# Reshaping a nanobody against a streptococcal YopX family protein

Target, a YopX family protein from Streptococcus (possibly a single domain): MTIPKFRAWFKQGSKMVNVATIDFLEKEVKSHANVMYSFDEIELMQSTGLVDENGKEVFEGDIVKLFDKDLYVVEWSSQEASYKLIPVDKQWSDCYFSNYENITKIIEVIGNVWENQELVEED

Starting nanobody (VHH), 121 residues: QVQLQESGGGLEQPGGSLRLSCATSGVSFSIFFMGWYRQAPGKQRELVATFFNNGKTDYADFVEGRFTISRDNAKNTVYLQMNGLRPEDTAVYYCHATIRDYVLRSLVRYWGQGTQVTVSS

Predicted structure:
Amino acid sequence: MTIPKFRAWFKQGSKMVNVATIDFLEKEVKSHANVMYSFDEIELMQSTGLVDENGKEVFEGDIVKLFDKDLYVVEWSSQEASYKLIPVDKQWSDCYFSNYENITKIIEVIGNVWENQELVEED
Amino acid sequence: QVQLQESGGGLEQPGGSLRLSCATSGVSFSIFFMGWYRQAPGKQRELVATFFNNGKTDYADFVEGRFTISRDNAKNTVYLQMNGLRPEDTAVYYCHATIRDYVLRSLVRYWGQGTQVTVSS
């Protein structure tokens, strides 16, 4: 059994926190520092369950680098039932993890869309 | 577009060696990874070995150190050195590549036509 892992972006404080508990009834999360956040204060992100080439866990919203400088954002696609890589350069097509064996051995997490907005902004 | 051309298959005796090669031709692309699959009659196609553009390699467990994948730095060509061949290695071996195709502006998988490897019992 694989237990899901989560992180949360606290919007007002511009802070990423690791989630210790999720209370769906009260609609809140608790960090490992015992701080409570309501669902409307955060963006909740799930781990993909995969690790990058350096063993770093890959989450939704992560920015990954493929080899030299090709940047992609990790996102879940319900249509394809798969995580996908959305290119920062929008002239390029999305790619799906399910279409490429061992693609995680050639990606490196370098940030995420919340903490590193400059990496995904146009122009 | 991009084309893959396998060569080097053939008939060999148990314990023998073969070297497969896969040349990539075309324009306006870069290779993320290349490798080999094989398919015996009545079986599913299975991954044999992968060479990643970062220099790492990966092998299926059944290879047991007998095969070595390598890449010619000056060419878009990968090789599969197959040593210690066994009758169960008999299959059609397919080259595959995942590339960043600058004409199609996408990450695309390409397959070769296959090359037969036969190891007599």

The target site combined hydrophobic and aromatic side chains (Leu66, Phe67, Trp92, Tyr100, Ile106) with charged ones (Glu53, Asp68, Lys69, Asp70, Glu101, Lys105) and polar ones (Gln91, Ser93, Asn99, Asn102). Much of it lay in loops.

All structures and binding outcomes here were computed, not measured. Numbering runs sequentially along each chain, without an antibody scheme. Changes were always in the nanobody, and each variant was compared with the parent sequence, meaning the best design up to that point.

## The CDRs around target Phe67 and Trp92

Variant 1 put glutamate in place of Ser30 and proline in place of Phe32, and predicted affinity increased. Ser30 had made no steady contact, whereas the glutamate formed a salt bridge with target Lys69. Phe32 had touched target Leu66, Phe67 and Ile106. The compact proline kept only Phe67, which nanobody Phe33 and Thr98 now also reached. Charge pairing or repacking could explain the gain, and both changes were carried forward.

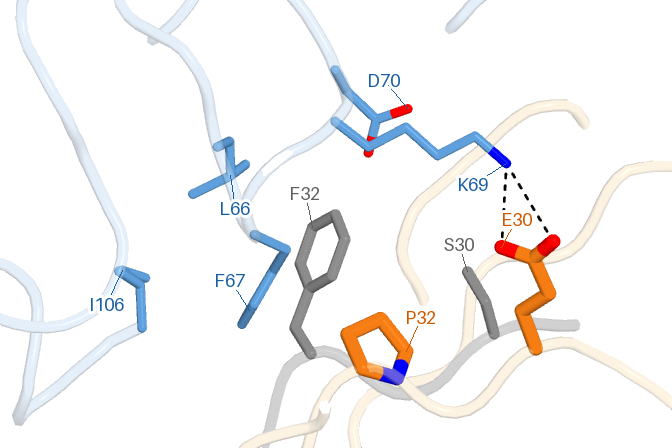
Glutamate in place of Ser30 and proline in place of Phe32 near target Phe67 and Lys69, with old side chains gray, new ones orange and target residues blue. Only one of the repeated predictions is pictured each time, with dashes for its possible hydrogen bonds; the text goes by what most predictions agree on, which may be fewer bonds.

With asparagine in place of Asp101 and tyrosine in place of Leu107, variant 2 was about as likely to bind, by the model. Position 101 only grazed target Trp92 either way. The tyrosine kept target Leu66 and Phe67, traded Cys95 for Trp92 and hydrogen-bonded to Asp70. Nanobody Arg100 lost its packing against that aspartate, perhaps offsetting the new bond. The parent sequence stayed.

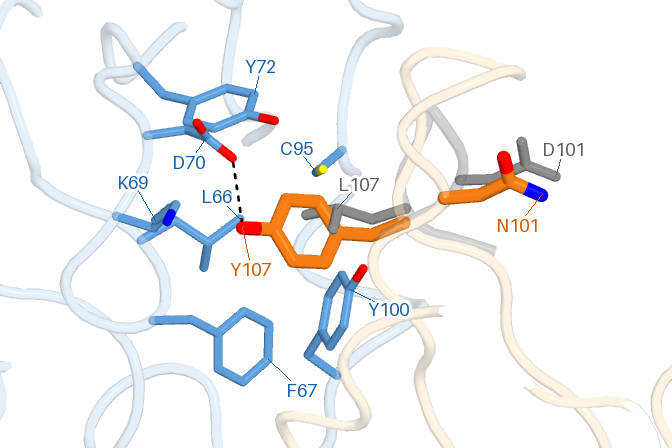
Tyrosine in place of Leu107 and asparagine in place of Asp101, with target Leu66, Phe67, Asp70 and Cys95.

Valine in place of Phe52 and serine in place of Arg105 were expected to enhance affinity in variant 3. The phenylalanine had rested on target Asn102 and Ile106, while the smaller valine met Phe67. Nanobody Leu47 gained target Glu101 and Asn102, and nanobody Lys56 paired with target Asp68, suggesting that less bulk allowed closer seating. The serine gave up target Gln91 but kept Trp92 and the backbone hydrogen bond to Ser93. This became the parent sequence.

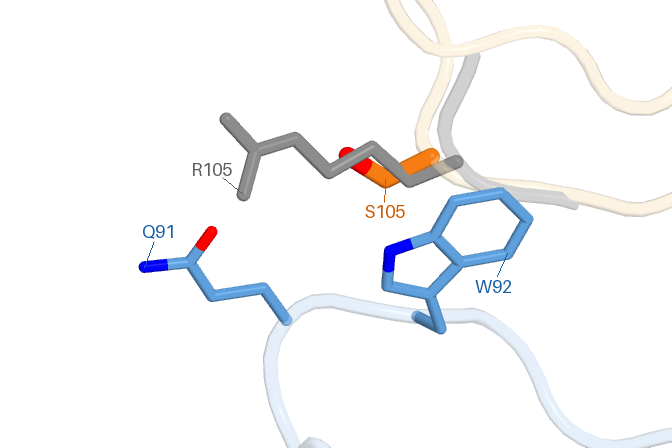
Serine in place of Arg105, beside target Gln91 and Trp92.

Variant 4 had leucine in place of Phe33, glutamate in place of Asn53 and arginine in place of Ser105, and the modelled interface improved. The leucine held target Phe67 and Tyr100 but released Ile106. Position 53 had no steady partner before or after. The long arginine recovered its hydrogen bond and packing with target Gln91, a plausible benefit, though it was not tested alone. All three changes entered the parent sequence.

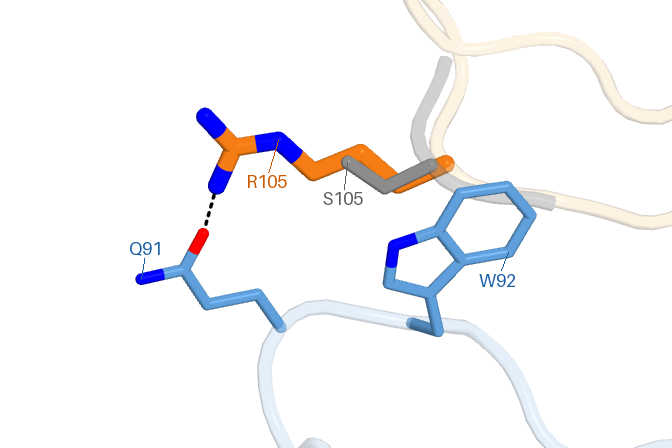
Arginine in place of Ser105, beside target Gln91 and Trp92.

## CDR3 and CDR2 along target Asn99 to Ile106

Predicted affinity held steady in variant 5, with alanine in place of Ser106 and glutamine in place of Arg109. Position 106 remained at the fringe of target Trp92 and Ser93. The shorter glutamine lost target Tyr100 and a hydrogen bond to the Asn99 side chain, but still packed on Asn99 and bonded to its backbone. The arginine's extra contacts seemed dispensable, though neither change was kept.

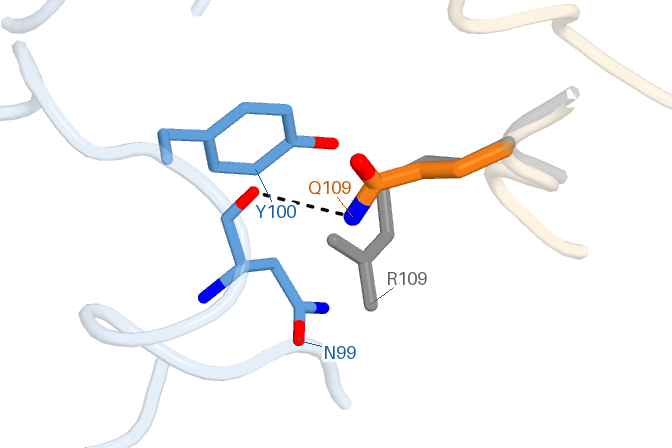
Glutamine in place of Arg109, with target Asn99 and Tyr100.

Aspartate in place of Ser28 and leucine in place of Thr98 made variant 6 far less likely to bind, by the model, and it was dropped. Position 28 stayed clear of the target. Leucine touched target Phe67 and Tyr100 as threonine had, but nanobody Leu33 lost Tyr100 and nanobody Arg109 loosened from target Asn99. A different shape at 98 may have disturbed its neighbors.

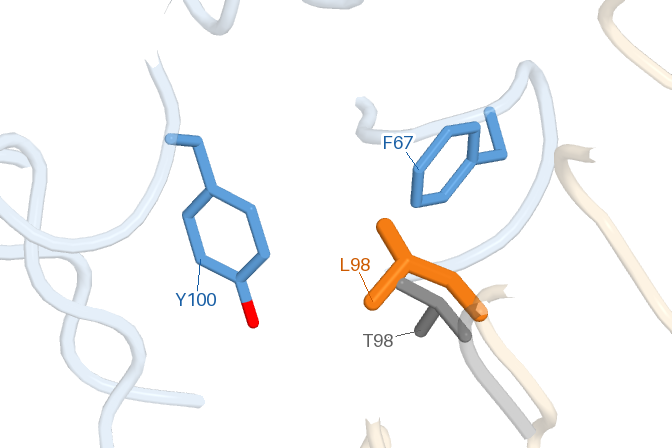
Leucine in place of Thr98, with target Phe67 and Tyr100.

Variant 7 carried phenylalanine in place of Val52 and arginine in place of Lys56, and predicted affinity decreased. The ring lay against target Ile106 instead of Phe67. Lysine had bridged target Glu53 and Asp68, whereas arginine kept Glu53 and bonded to the backbone of target Lys105. Nanobody Leu47 and Thr50 both lost target Asn102, as though the ring had propped that edge open. Neither change was retained.

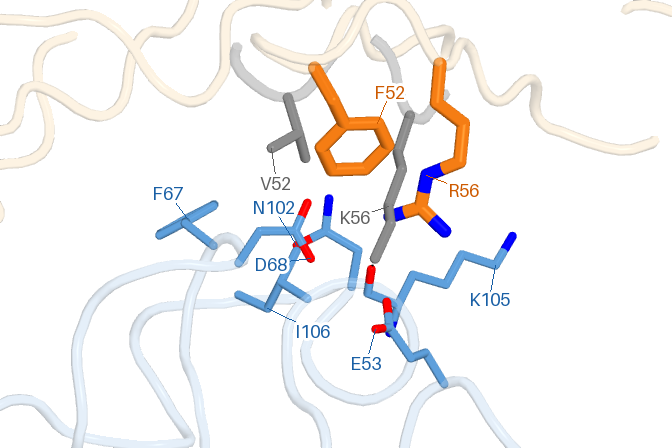
Phenylalanine in place of Val52 and arginine in place of Lys56, with target Glu53, Phe67, Asp68, Lys105 and Ile106.

Glutamate in place of Val108 and glutamine in place of Arg109 left the modelled interface about as good in variant 8. Position 108 had no steady contact with either side chain. The glutamine replaced all of the arginine's contacts with a hydrogen bond to target Tyr100, again suggesting some latitude at 109. The parent sequence stood.

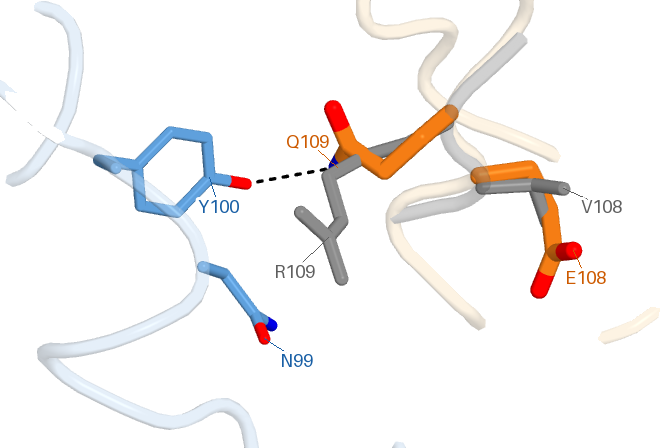
Glutamine in place of Arg109 and glutamate in place of Val108, with target Asn99 and Tyr100.

In variant 9, aspartate in place of Pro32, lysine in place of Ser106 and tyrosine in place of Arg109 were expected to reduce affinity. The aspartate kept target Phe67 and added a salt bridge to Lys69, the lysine reached target Ser93, and the tyrosine packed and hydrogen-bonded with target Asn99 and Tyr100. However, nanobody Leu33 and Thr98 both lost Tyr100. The new polar contacts apparently did not make up for that packing, and the variant was set aside.

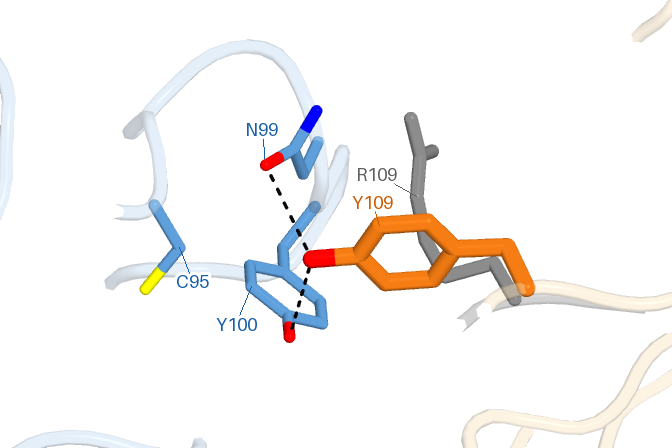
Tyrosine in place of Arg109, with target Cys95, Asn99 and Tyr100.

## The target's Asp70 and Asn102 flanks

The modelled interface deteriorated sharply in variant 10, which had glycine in place of Val52, histidine in place of Arg100 and proline in place of Arg109. Glycine, with no side chain, lost target Phe67. Histidine touched target Phe67, Asp70 and Trp92 but lacked the arginine's salt bridge to Asp70. Proline, unable to donate hydrogen bonds, kept only target Tyr100. The nanobody also shifted on the target, so blame was hard to assign. Nothing was kept.

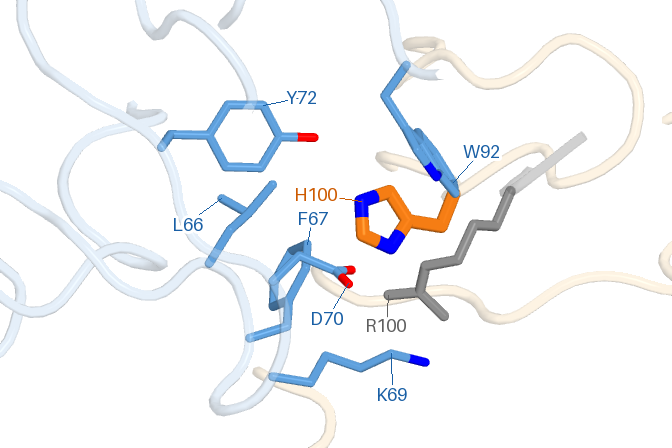
Histidine in place of Arg100, with target Phe67, Lys69, Asp70 and Trp92.

Variant 11 combined phenylalanine in place of Val52 with glutamate in place of Asp58, and predicted affinity fell steeply. The ring left target Phe67 for Asn102, Lys105 and Ile106. The longer acid formed a salt bridge with target Lys105 but gave up the aspartate's hydrogen bond to Asn102. Nanobody Leu47 and Thr50 lost Asn102 too, so that polar anchor may have been worth more than the charge pair. The parent sequence remained.

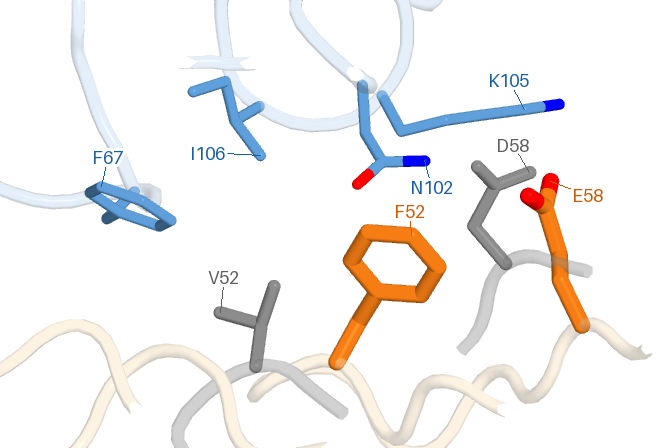
Phenylalanine in place of Val52 and glutamate in place of Asp58, with target Phe67, Asn102, Lys105 and Ile106.

Methionine in place of Thr98, glutamine in place of Arg100 and tyrosine in place of Arg109 were expected to reduce affinity greatly in variant 12. Methionine kept target Tyr100 but exchanged Phe67 for Asn102 and Ile106. Neutral glutamine offered target Asp70 a hydrogen bond instead of a salt bridge, and the tyrosine met only Tyr100. The binding position moved, and nanobody Glu30 parted from target Lys69. These changes were discarded.

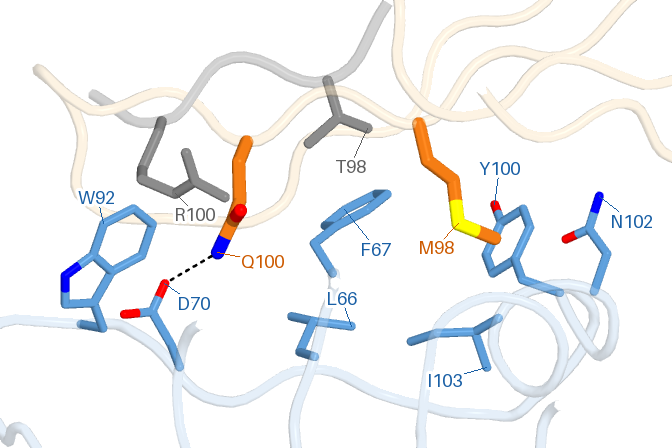
Glutamine in place of Arg100 and methionine in place of Thr98, with target Phe67, Asp70, Trp92, Tyr100 and Asn102.

With proline in place of Leu33, phenylalanine in place of Asn54 and aspartate in place of Tyr102, variant 13 was much less likely to bind, by the model, and was not kept. No reliable placement emerged, so its contacts could not be read. In the parent sequence, the leucine had packed on target Phe67 and Tyr100, the asparagine had hydrogen-bonded to Asp68, and the tyrosine had rested on Trp92. All three CDRs may have lost a foothold at once.

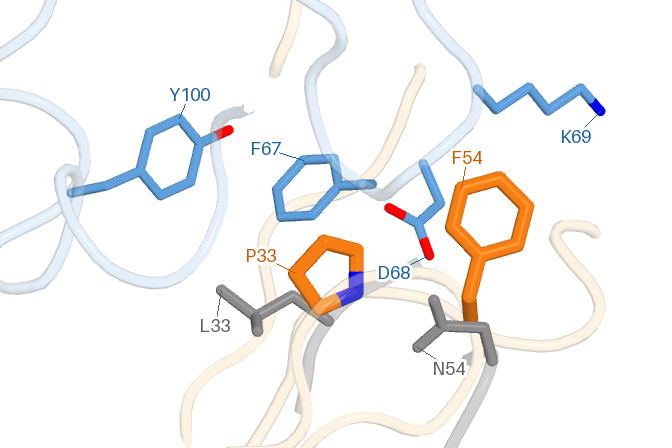
Proline in place of Leu33 and phenylalanine in place of Asn54, laid onto the parent's pose near target Phe67, Asp68 and Tyr100.

## Packing against target Phe67 and Tyr100

Predicted affinity dropped heavily for variant 14, with leucine in place of Thr98 and alanine in place of Ser106, so it was not adopted. The leucine again met target Phe67 and Tyr100, and the alanine stayed peripheral, but nanobody Leu47 and Thr50 lost target Asn102. Since the alanine had been tolerated in variant 5, the leucine was the likelier cause.

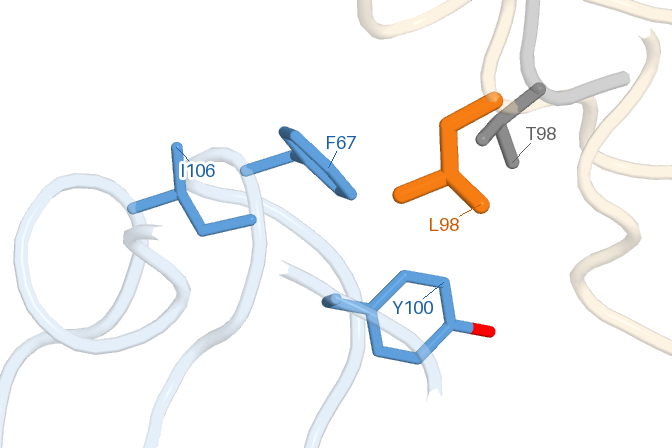
Leucine in place of Thr98, with target Phe67, Tyr100 and Ile106.

Variant 15 used leucine in place of Pro32, valine in place of Thr98 and histidine in place of Arg105, and the modelled interface deteriorated badly. The leucine added target Lys69 to Phe67, while the valine and histidine kept their predecessors' partners. Nanobody Leu33 and Arg109 lost their packing on target Tyr100, but the contacts did not clearly explain so large a decline. Valine is close to threonine in size, so if position 98 contributed, bulk was not the whole reason. The parent sequence was retained.

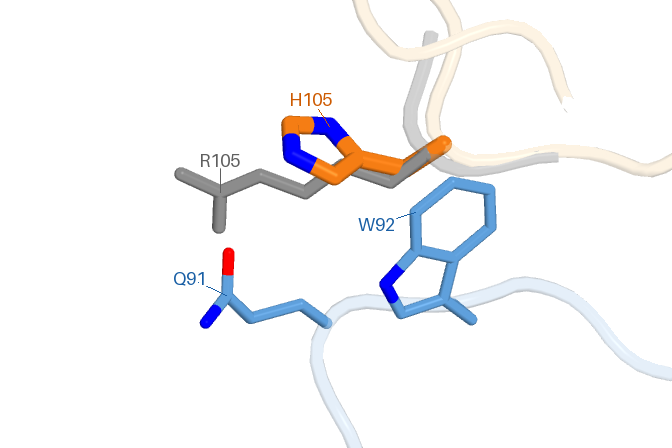
Histidine in place of Arg105, beside target Gln91 and Trp92.

Phenylalanine in place of Val52 together with leucine in place of Thr98 made variant 16 less likely to bind, by the model, and it too was dropped. The ring moved from target Phe67 to Ile106, and the leucine kept Phe67 and Tyr100. Nanobody Asp58 and Arg109 gained salt bridges to target Lys105 and Glu101, respectively, while contacts with Tyr100 and Asn102 thinned. The decline was milder than in other Leu98 variants, so the effects did not seem simply additive.

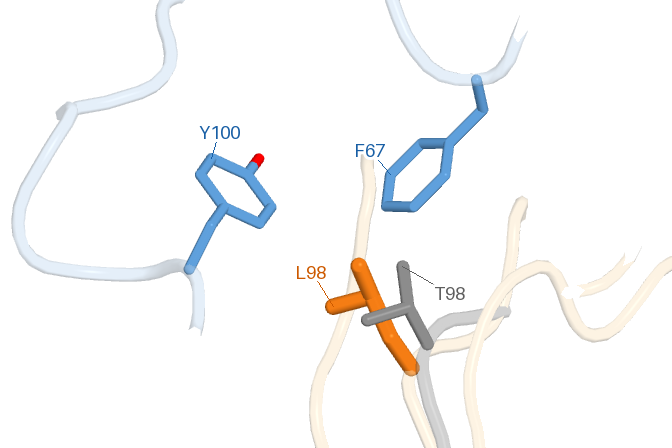
Leucine in place of Thr98, next to target Phe67 and Tyr100.

For variant 17, phenylalanine in place of Val52 and glutamine in place of Arg109 were expected to reduce affinity. The glutamine kept only the bond to the backbone of target Asn99. The ring left target Phe67 for Asn102 and Ile106, and nanobody Leu47 and Asp58 lost Asn102. Glutamine at 109 had been tolerated twice, which pointed to the phenylalanine. Neither change was carried forward.

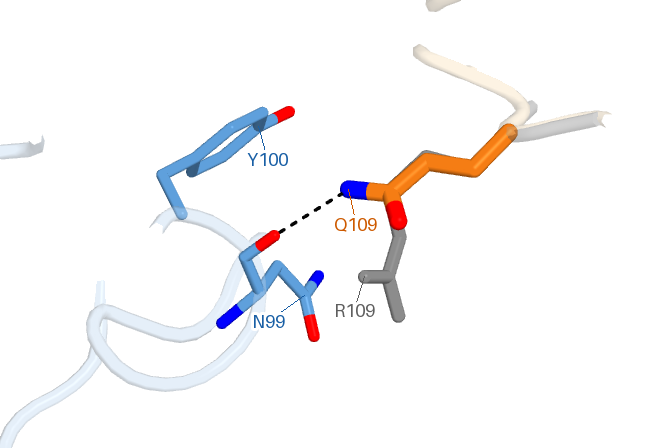
Glutamine in place of Arg109, next to target Asn99 and Tyr100.

## The whole interface

The best design was variant 4, which differed from the start at Glu30, Pro32, Leu33, Val52 and Glu53. It was far more likely to bind than the starting nanobody, by the model, although confidence in its predicted interface was only moderate.

Final sequence: QVQLQESGGGLEQPGGSLRLSCATSGVSFEIPLMGWYRQAPGKQRELVATFVENGKTDYADFVEGRFTISRDNAKNTVYLQMNGLRPEDTAVYYCHATIRDYVLRSLVRYWGQGTQVTVSS

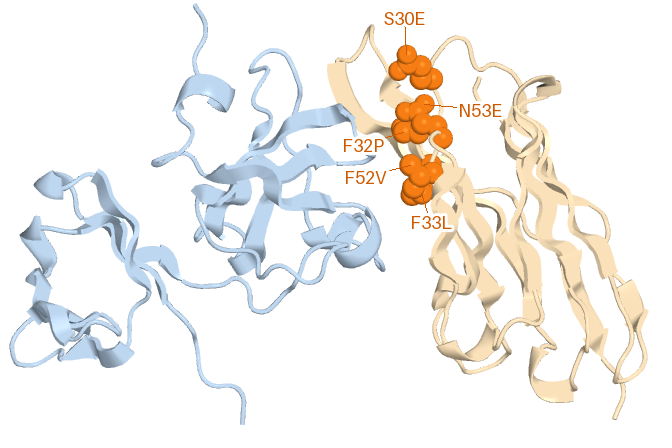
The final complex, with the target pale blue, the nanobody pale orange and side chains that differ from the start as orange spheres.

The predictions favored compact side chains around target Phe67: nanobody Pro32, Leu33, Val52 and Thr98, with Leu33 and Thr98 also covering target Tyr100. Every variant that replaced Thr98 or Val52 fared worse, although no change was tested alone.

Around that core, the favored design matched the target's polar groups. Nanobody Glu30 paired with target Lys69, nanobody Lys56 with target Glu53 and Asp68, and nanobody Arg100 with target Asp70. Short polar side chains supplied hydrogen bonds, from nanobody Asn54 to target Asp68 and from nanobody Thr50 and Asp58 to target Asn102. Nanobody Tyr102 and Arg105 lay against target Trp92, with Arg105 also holding target Gln91 and the Ser93 backbone. Nanobody positions 101 and 106 to 109 tolerated some substitutions.

The predictions argued against an aromatic ring at nanobody position 52, a larger or purely hydrophobic residue at 98, and probably loss of the positive charge at 100. They also disfavored new salt bridges that came at the expense of contacts with target Tyr100 or Asn102.